Reading mutations in a minibinder against a Spirochaetota kinase

Our starting design is a helical minibinder of 66 residues, set against 4-diphosphocytidyl-2C-methyl-D-erythritol kinase from Spirochaetota, or possibly one domain of it. Every structure and binding outcome here comes from computation, not measurement.

The target sequence: MTRTRGTLANQSGNILEQTVKTVFLQKKFEILPYNHWEKHRMLFGTELLLTNAPYTTIYNHPGHTEFLVLSKNYNLETRIECKWQQSAGSVDEKLPYLYLNCIESMPENQIIIILDGDGFKKGSKIWLENAVKNNKYCFAHDKKKIIEVFSLSEFIVWANKILR

The starting binder: MKDFEKLIKKLRGKSSPEMLEMIQKYFEKNGLNFSKFLEAIAENAKDGESSSELFIRVLEKFLKKQ

Here is the predicted structure of the unmutated complex.
Amino acid sequence: MTRTRGTLANQSGNILEQTVKTVFLQKKFEILPYNHWEKHRMLFGTELLLTNAPYTTIYNHPGHTEFLVLSKNYNLETRIECKWQQSAGSVDEKLPYLYLNCIESMPENQIIIILDGDGFKKGSKIWLENAVKNNKYCFAHDKKKIIEVFSLSEFIVWANKILR
Amino acid sequence: MKDFEKLIKKLRGKSSPEMLEMIQKYFEKNGLNFSKFLEAIAENAKDGESSSELFIRVLEKFLKKQ
């Protein structure tokens, strides 16, 4: 008895998240929850988009990002966070917290932040982009992570370049 | 292609993720290859262009070649 994984249960989810899933499905990735994969690793292949990927935040609380990409073929272990705000709201306040978690808490060395929607204040996006560019708060001896801040189109460009 | 012009009008004012979802549904309805559309997006991206601007521009270009 075979069960479909991942995508069908998430049709009511965030539109940005659905778009990321569509991009990876077009590249033949399997999509499933991280917790399900972790319990049953031998049942799945090597090209995975894991949803609801856990980490321990800088507050030592449970946290999650929308995705973790695992790929043997493309040599990826890449965490993906999606931030979408259509109109003005409080997500701008979360960008410094997200950055600190990227540099201090998330275990992966490659992290993509997909930042899209018309509601972000210009200063918050600029601050995050500059923090990434300048390795803000990172010490000279630390291994530098690869953190990218992408619009949706920049993410699509990245995915098509990397997942050829 | 009459549906194509209606699609463009509906895309105005949508967020870029919503726009891409609507384009995907149009492609599925019309038997068009959405994966090739994503490749065209990657090939035609320009600095300083928003995701929404890029999606509409490439959509028009892609469908005129069909």
């Amino acid at each position: 008895m075979t069960r479909t994984r991942g995508t069908l249960a998430n049709q009511s989810g965030n539109i940005l998240e659905q778009t990321v899933k569509t991009v990876f499905l077009q590249k033949k990735f399997e999509i499933l929850p991280y917790n399900h994969w972790e319990k049953h690793r031998m049942l799945f292949g090597t090209e995975l988009l894991l949803t609801n990927a856990p980490y321990t935040t800088i507050y030592n609380h449970p946290g999650h990002t929308e995705f973790l990409v695992l790929s043997k073929n493309y040599n990826l272990e890449t965490r993906i966070e999606c931030k979408w705000q259509q109109s003005a709201g409080s997500v701008d306040e979360k960008l410094p917290y997200l950055y600190l978690n990227c540099i201090e808490s998330m275990p992966e060395n490659q992290i993509i932040i997909i930042l899209d929607g018309d509601g972000f204040k210009k200063g918050s996006k600029i601050w995050l982009e500059n923090a990434v560019k300048n390795n803000k708060y990172c010490f000279a001896h630390d291994k530098k992570k690869i953190i990218e801040v992408f619009s949706l189109s920049e993410f699509i460009v990245w995915a098509n370049k990397i997942l050829r | 292609m009459k549906d194509f012009e209606k699609l463009i009008k509906k895309l105005r004012g949508k967020s870029s993720p919503e726009m891409l979802e609507m384009i995907q549904k149009y492609f599925e309805k019309n038997g068009l290859n959405f994966s090739k559309f994503l490749e065209a997006i990657a090939e035609n991206a320009k600095d300083g262009e928003s995701s929404s601007e890029l999606f509409i521009r490439v959509l028009e270009k892609f469908l005129k070649k069909q």

The binder's second helix and the loop before it lie against target Ile15, Leu16, Thr19, Trp84 and Leu152, with hydrogen bonds to Thr22 and Asp116. Its third helix covers target Thr22, Ile156, Val157 and Asn160. From its fourth, Ser51 hydrogen-bonds to target Ser151 and Ser153, while Phe55 rests on Leu152, Ser153 and Ile156. All mutations are in the binder, and each mutant is compared with the template, the best design so far.

Do p.Ser15Leu and p.Glu21Ile together affect binding? They seem to: predicted binding weakens greatly. Binder Ser15, in the loop, rests on target Trp84, while Glu21 only grazes target Ile15. Greasy side chains might seem suited to such neighbors, but the mutant cannot be placed reliably, so no contacts explain the loss.

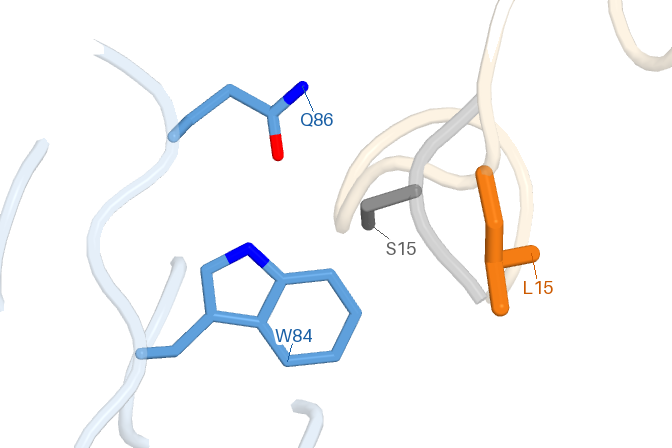
The p.Ser15Leu site near target Trp84 and Gln86, with the old side chain gray, the new one orange and target residues blue. These views use one predicted model apiece and draw its polar contacts as dashes; the text counts only contacts that most of the models share.

Would p.Ser15Asn alone loosen the binder's grip? No, the predicted grip stays about the same. Asparagine only brushes target Trp84 and Gln86, so the serine's packing on Trp84 appears to contribute little. We keep the template.

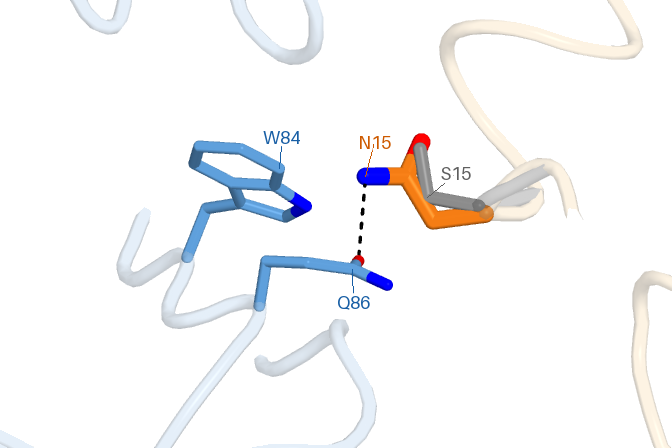
The p.Ser15Asn site with target Trp84 and Gln86.

After p.Leu38Ile, p.Leu54Thr and p.Phe55Val, how does the binder compare with the template? It is predicted to bind worse. Binder Ile38 keeps target Ile156 and adds Thr22, but the smaller Thr54 and Val55 make no lasting contact. Packing elsewhere on target Leu16, Thr19 and Thr22 also goes, despite a new backbone hydrogen bond to Gln26. Thinner hydrophobic coverage may be responsible, though we cannot single out a mutation.

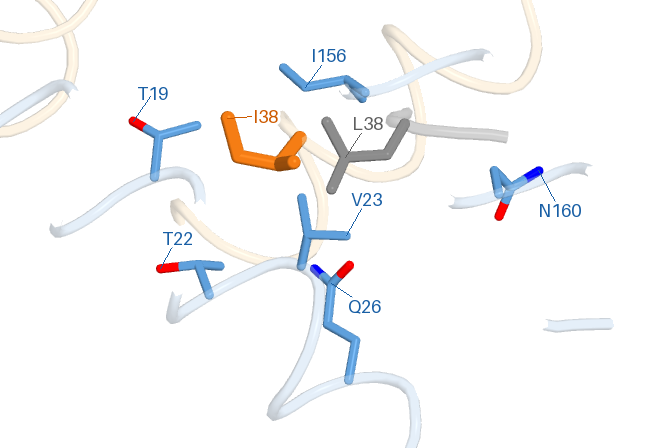
The p.Leu38Ile site with target Thr19, Thr22, Val23, Gln26, Ile156 and Asn160.

Is p.Ser16Thr affinity-enhancing, affinity-reducing or neutral? Neutral, by prediction. At the start of the second helix, threonine preserves the hydroxyl and the hydrogen bond to target Asp116, and adds packing there. Gains and losses elsewhere seem to cancel, and the template stands.

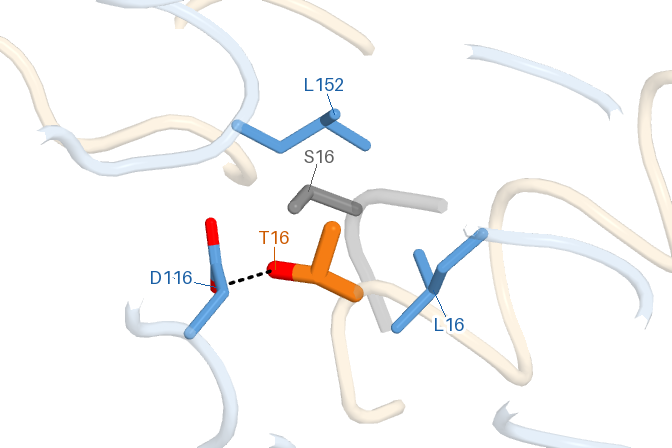
The p.Ser16Thr site with target Leu16, Asp116 and Leu152.

Which way, if any, does binding move with p.Phe34Trp and p.Leu38Asn? Downward: computed binding deteriorates. These third-helix positions leave target Thr22 and Ile156 and both turn to Gln26, tryptophan packing against it and asparagine hydrogen-bonding. A polar contact at the edge probably repays little of the lost nonpolar packing.

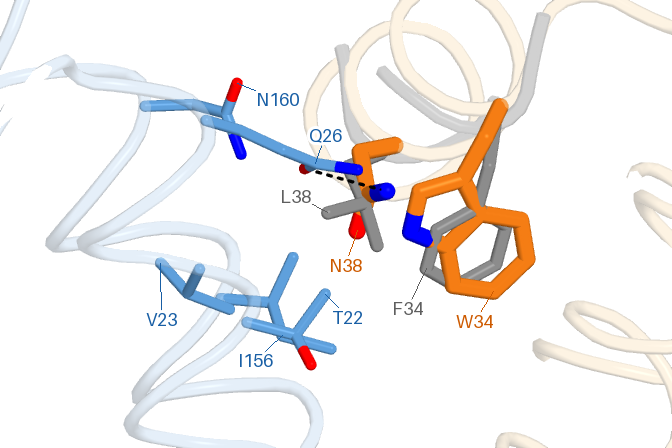
The p.Leu38Asn and p.Phe34Trp sites with target Thr22, Val23, Gln26, Ile156 and Asn160.

Do p.Pro17Met, p.Leu38Phe and p.Glu39Ser make a difference? Apparently so: predicted binding weakens. In the template, Pro17 nestles among target Ile15, Leu16, Trp84 and Leu152, Leu38 lies on Ile156, and Glu39 skims Asn160. Two packed side chains grow at once, but with no trustworthy arrangement for the mutant, crowding is only a guess.

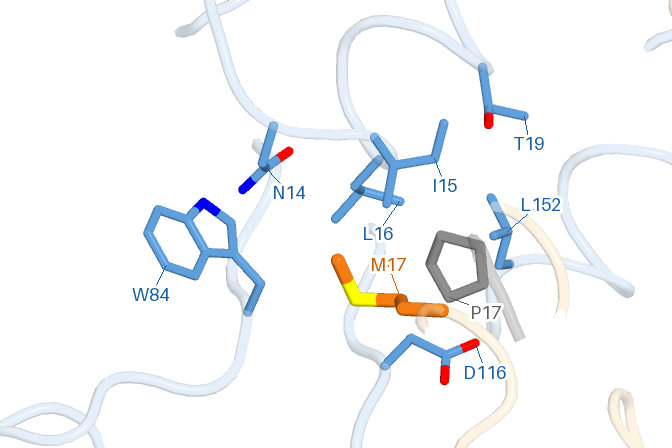
The p.Pro17Met site with target Asn14, Ile15, Leu16, Thr19, Trp84, Asp116 and Leu152.

Would a mutant with p.Glu18Ile and p.Leu54Ala lose its hold? No, the modelled hold is much the same. Binder position 18 trades packing on target Ile15 for Gln86, and alanine at 54 grazes target Ser153 just as leucine did. That large side chain seems to offer the interface little. The template stays.

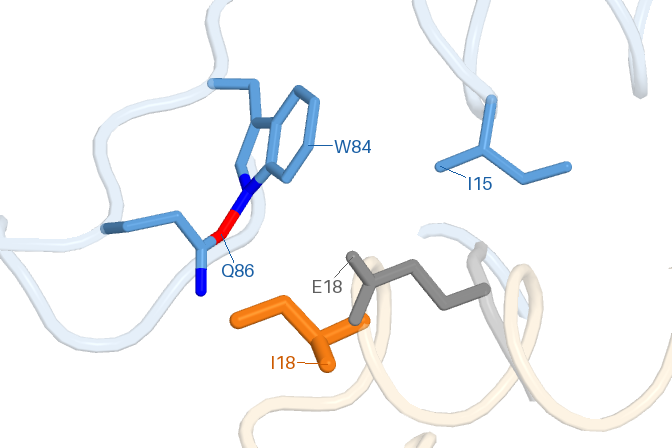
The p.Glu18Ile site with target Ile15, Trp84 and Gln86.

How does the binder fare with p.Glu18Pro, p.Glu21Lys and p.Phe55Ser? It is expected to bind comparably, and the template remains. Binder Pro18 meets target Gln86 and Lys21 lies on Ile15, while Ser55 gives up the phenylalanine's packing. The binder shifts, losing its hydrogen bond to target Asp116 but gaining contacts with Gly117, Ile15 and Gln18. So Phe55 can be spared, at least in this company.

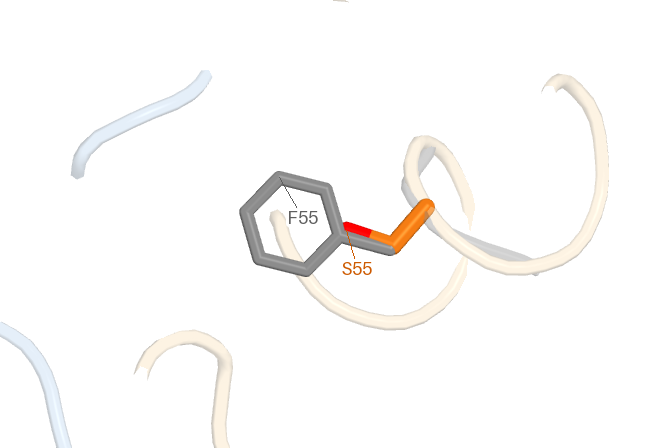
The p.Phe55Ser site, with the old binder laid onto the new pose and no target residue near enough to draw.

How should we classify the mutant with p.Ser35Gly, p.Glu43Asp and p.Leu54Ala? Affinity-enhancing, according to the prediction, and it becomes the template. Binder Gly35 lightly touches target Thr22 and Gln26, and Ala54 has no persistent contact. On the third helix, Asp43 forms a salt bridge with target Arg164, where glutamate had no steady partner, and the unchanged Glu39 pairs with target Lys27. Charge pairing is a plausible reason, but the three mutations share the credit.

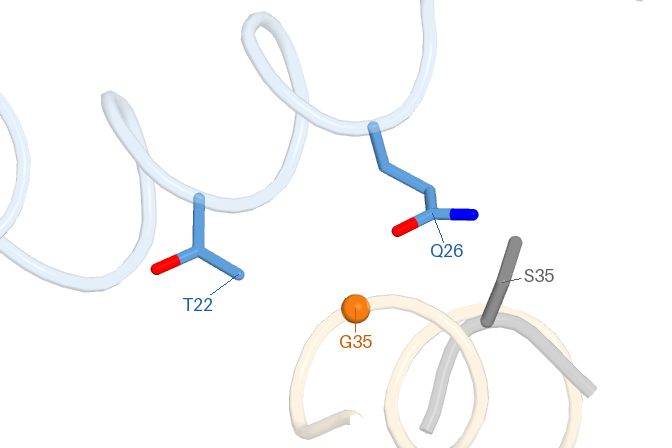
The p.Ser35Gly site with target Thr22 and Gln26.

In which direction do p.Glu21Leu, p.Lys36Met and p.Ala42Leu take binding? Steeply downward, in the prediction. In the template, Glu21 rests on target Ile15, Lys36 brushes Gln26, and Ala42 sits against Asn160. Leucine may be too bulky for the alanine's place, but the mutant finds no dependable position, so the cause stays open.

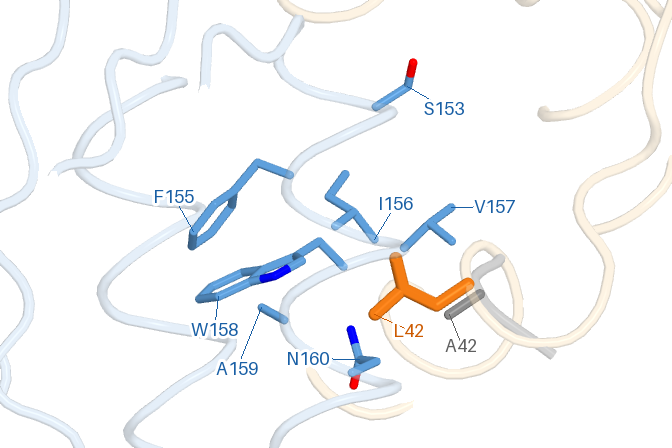
The p.Ala42Leu mutant laid onto the earlier design's pose, with target Ser153 and Phe155 through Asn160.

Does p.Leu38His alone change anything? It seems to: modelled binding weakens. Leucine lies on target Thr22 and Ile156, whereas histidine lies on Val23 and Ile156, and the salt bridge to target Lys27 disappears. Despite some gains elsewhere, a flat, polar ring apparently suits this largely nonpolar patch less well than leucine.

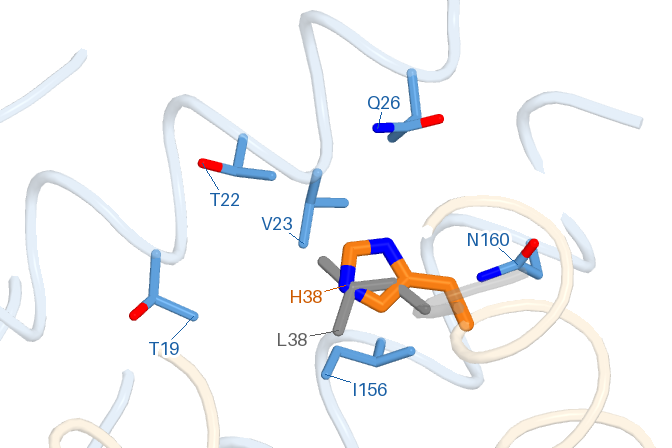
The p.Leu38His site with target Thr19, Thr22, Val23, Gln26, Ile156 and Asn160.

Would p.Glu39Asp cost the binder its grip? No, the computed grip is about unchanged. The shorter acid exchanges packing on target Gln26 and the salt bridge with Lys27 for a hydrogen bond to Gln26. That bridge therefore looks replaceable. For now the template keeps glutamate.

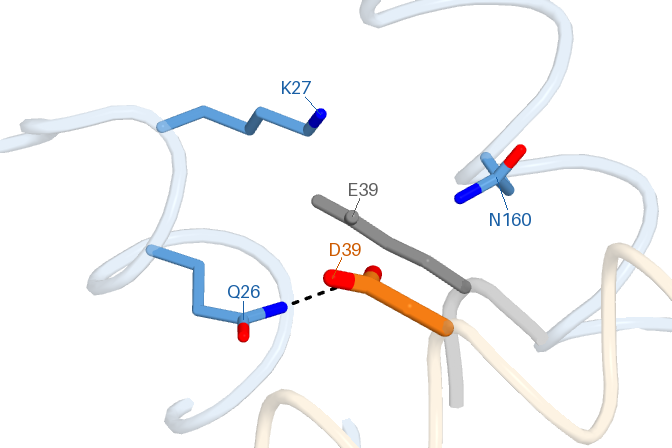
The p.Glu39Asp site with target Gln26, Lys27 and Asn160.

Following p.Ser51Asp, how does the binder measure up? It is predicted to bind far better, and we have a new template. In the previous one, this fourth-helix serine hydrogen-bonds only to target Ser153. Aspartate bonds to target Ser151 and Ser153, and to the backbone of Leu152 and Ser153. A carboxylate is well suited to accepting bonds from hydroxyls and backbone amides, which likely outweighs the like charge of nearby target Asp116. With a single mutation, the credit is clear.

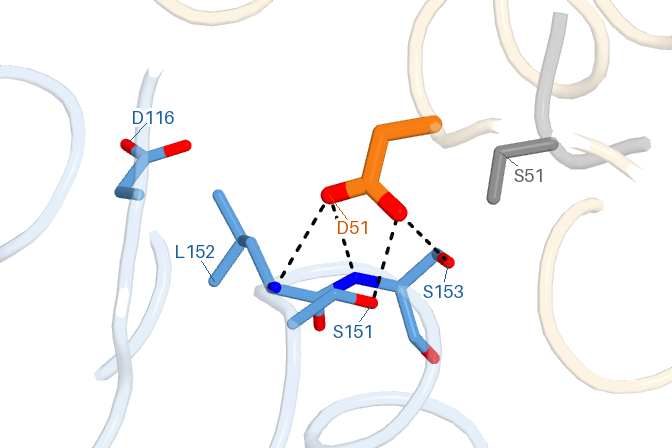
The p.Ser51Asp site with target Asp116, Ser151, Leu152 and Ser153.

Do p.Pro17His and p.Glu39Asp together raise affinity, lower it or leave it alone? They raise predicted affinity, and both enter the template. Binder Pro17 packs against target Trp84 and Gly117. Histidine fits against target Asn14, Ile15, Trp84 and Asp116, and hydrogen-bonds to the last two, which proline's side chain cannot do. Position 39 bonds to target Gln26 either way, and aspartate there was neutral earlier, so histidine is the likelier contributor.

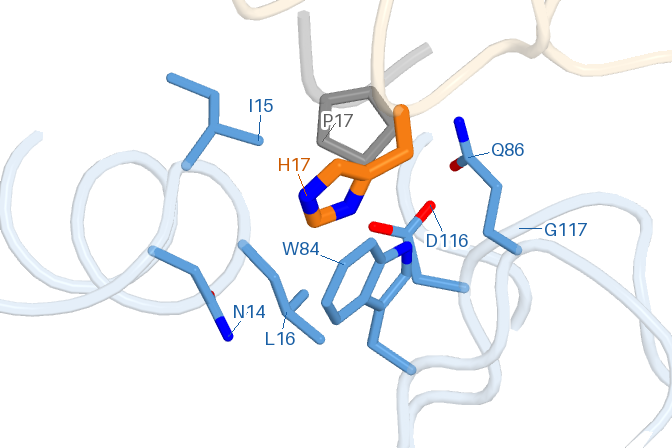
The p.Pro17His site with target Asn14, Ile15, Leu16, Trp84, Gln86, Asp116 and Gly117.

Does binding move up or down with p.Lys36Asp and p.Ala42Gly? Neither, in the computed result. Binder Asp36 turns a faint touch on target Gln26 into a hydrogen bond, while Gly42 swaps packing on Ile156 and Asn160 for a backbone bond to Asn160. The salt bridge to target Lys27 returns, but Glu18 lets go of target Gln86. The exchanges appear to balance, and neither mutation is kept.

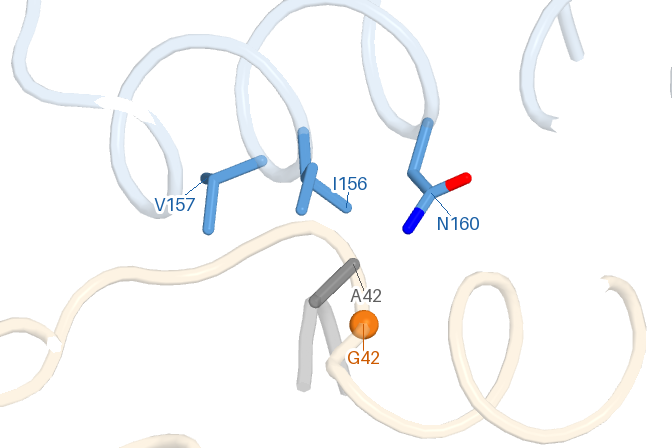
The p.Ala42Gly site with target Ile156, Val157 and Asn160.

Do p.His17Lys, p.Glu18Leu and p.Ile41Arg affect binding? They seem to: predicted binding falls sharply. Binder Lys17 loses the histidine's network and merely grazes target Ile15. Leu18 cannot make the glutamate's hydrogen bond to target Gln86, and Arg41 abandons the isoleucine's packing on target Ile156. Each swap removes a chemical match, and any of them could contribute.

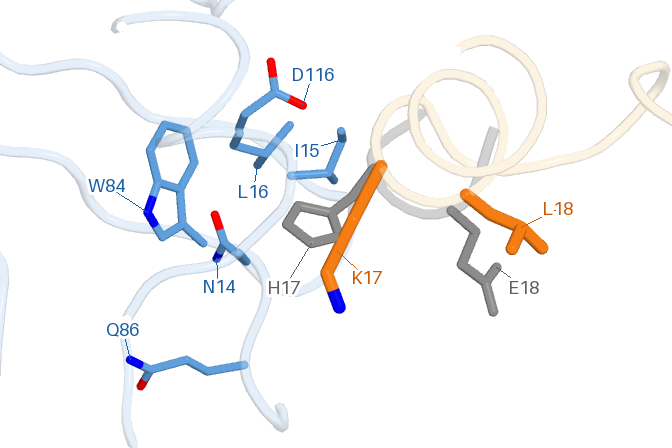
The p.His17Lys and p.Glu18Leu sites with target Asn14, Ile15, Leu16, Trp84, Gln86 and Asp116.

Would p.Ser15Arg, p.Gly35Asp and p.Ala45Ser loosen the hold? Yes, the modelled hold loosens greatly. By now binder Ser15 hydrogen-bonds to target Gln86 and packs on Asp118. Arginine hardly reaches Asp118, despite the opposite charge, and binder Glu18 also loses Gln86. Asp35 retains the backbone bond to target Gln26, and Ser45, like alanine, just skims Val157. Disruption around target Gln86 is the visible change, though it may not account for so large a fall.

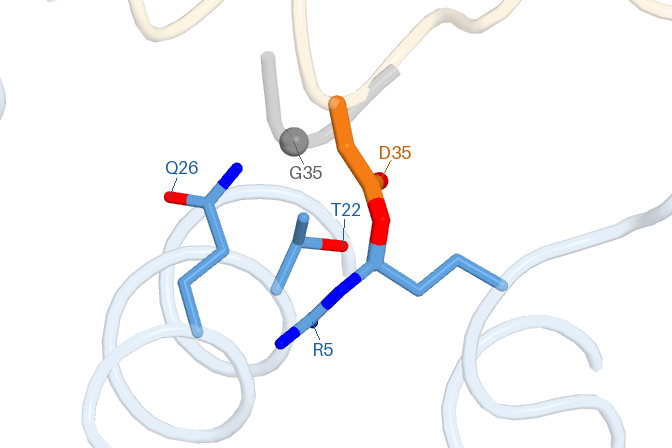
The p.Gly35Asp site with target Arg5, Thr22 and Gln26.

With p.Glu18Thr, p.Glu21Val and p.Gly35Ser, how does the binder compare? It is predicted to bind worse than the template. The short Thr18 scarcely reaches target Gln86, Val21 stays on Ile15, and Ser35 loses the backbone bond to Gln26. The binder shifts, and His17 parts from target Asp116. New contacts from binder Ser15 and Ser16 seem not to compensate.

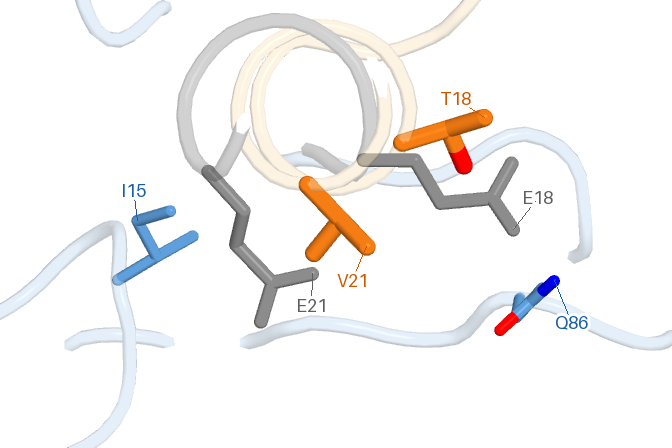
The p.Glu18Thr and p.Glu21Val sites with target Ile15 and Gln86.

The best design overall carries p.Pro17His, p.Ser35Gly, p.Glu39Asp, p.Glu43Asp, p.Ser51Asp and p.Leu54Ala. It is predicted to bind far better than the start, with a confidently modelled interface.

Its sequence: MKDFEKLIKKLRGKSSHEMLEMIQKYFEKNGLNFGKFLDAIADNAKDGESDSEAFIRVLEKFLKKQ

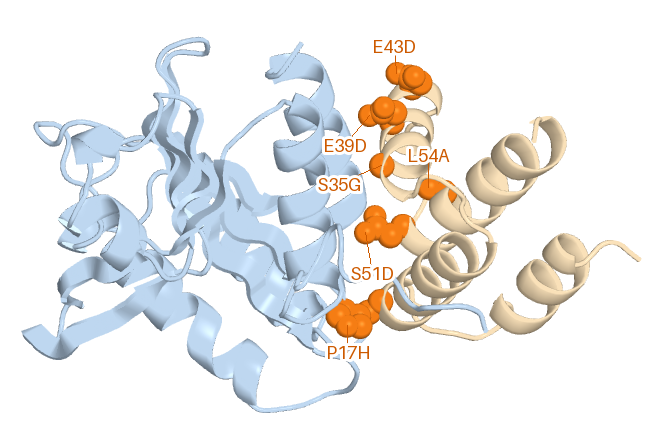
The whole final complex, target pale blue and binder pale orange, with side chains that differ from the start as orange spheres.

So what does this target want? The predictions most clearly favor aspartate at binder position 51, accepting hydrogen bonds from target Ser151 through Ser153. They also favor histidine at 17, packing and bonding against target Trp84 and Asp116. Between these polar anchors and the far edge, they favor aliphatic side chains: Leu20 on target Ile15 and Thr19, Leu38 on Thr19, Thr22 and Ile156, and Ile41 with a small residue at 42 over Ile156.

Around the rim, the favored design has Ser15 and Glu18 bonding to target Gln86, and the Gly35 backbone and Asp39 bonding to Gln26. Binder positions 54 and 55 look less demanding, and the salt bridges to target Lys27 and Arg164 are not among the final contacts. The predictions discourage replacing Leu38, especially with a polar residue. More tentatively, since these changes came in groups, they discourage bulk at 15 or 42, greasy residues at 21, long flexible side chains at 17, and charge at 41.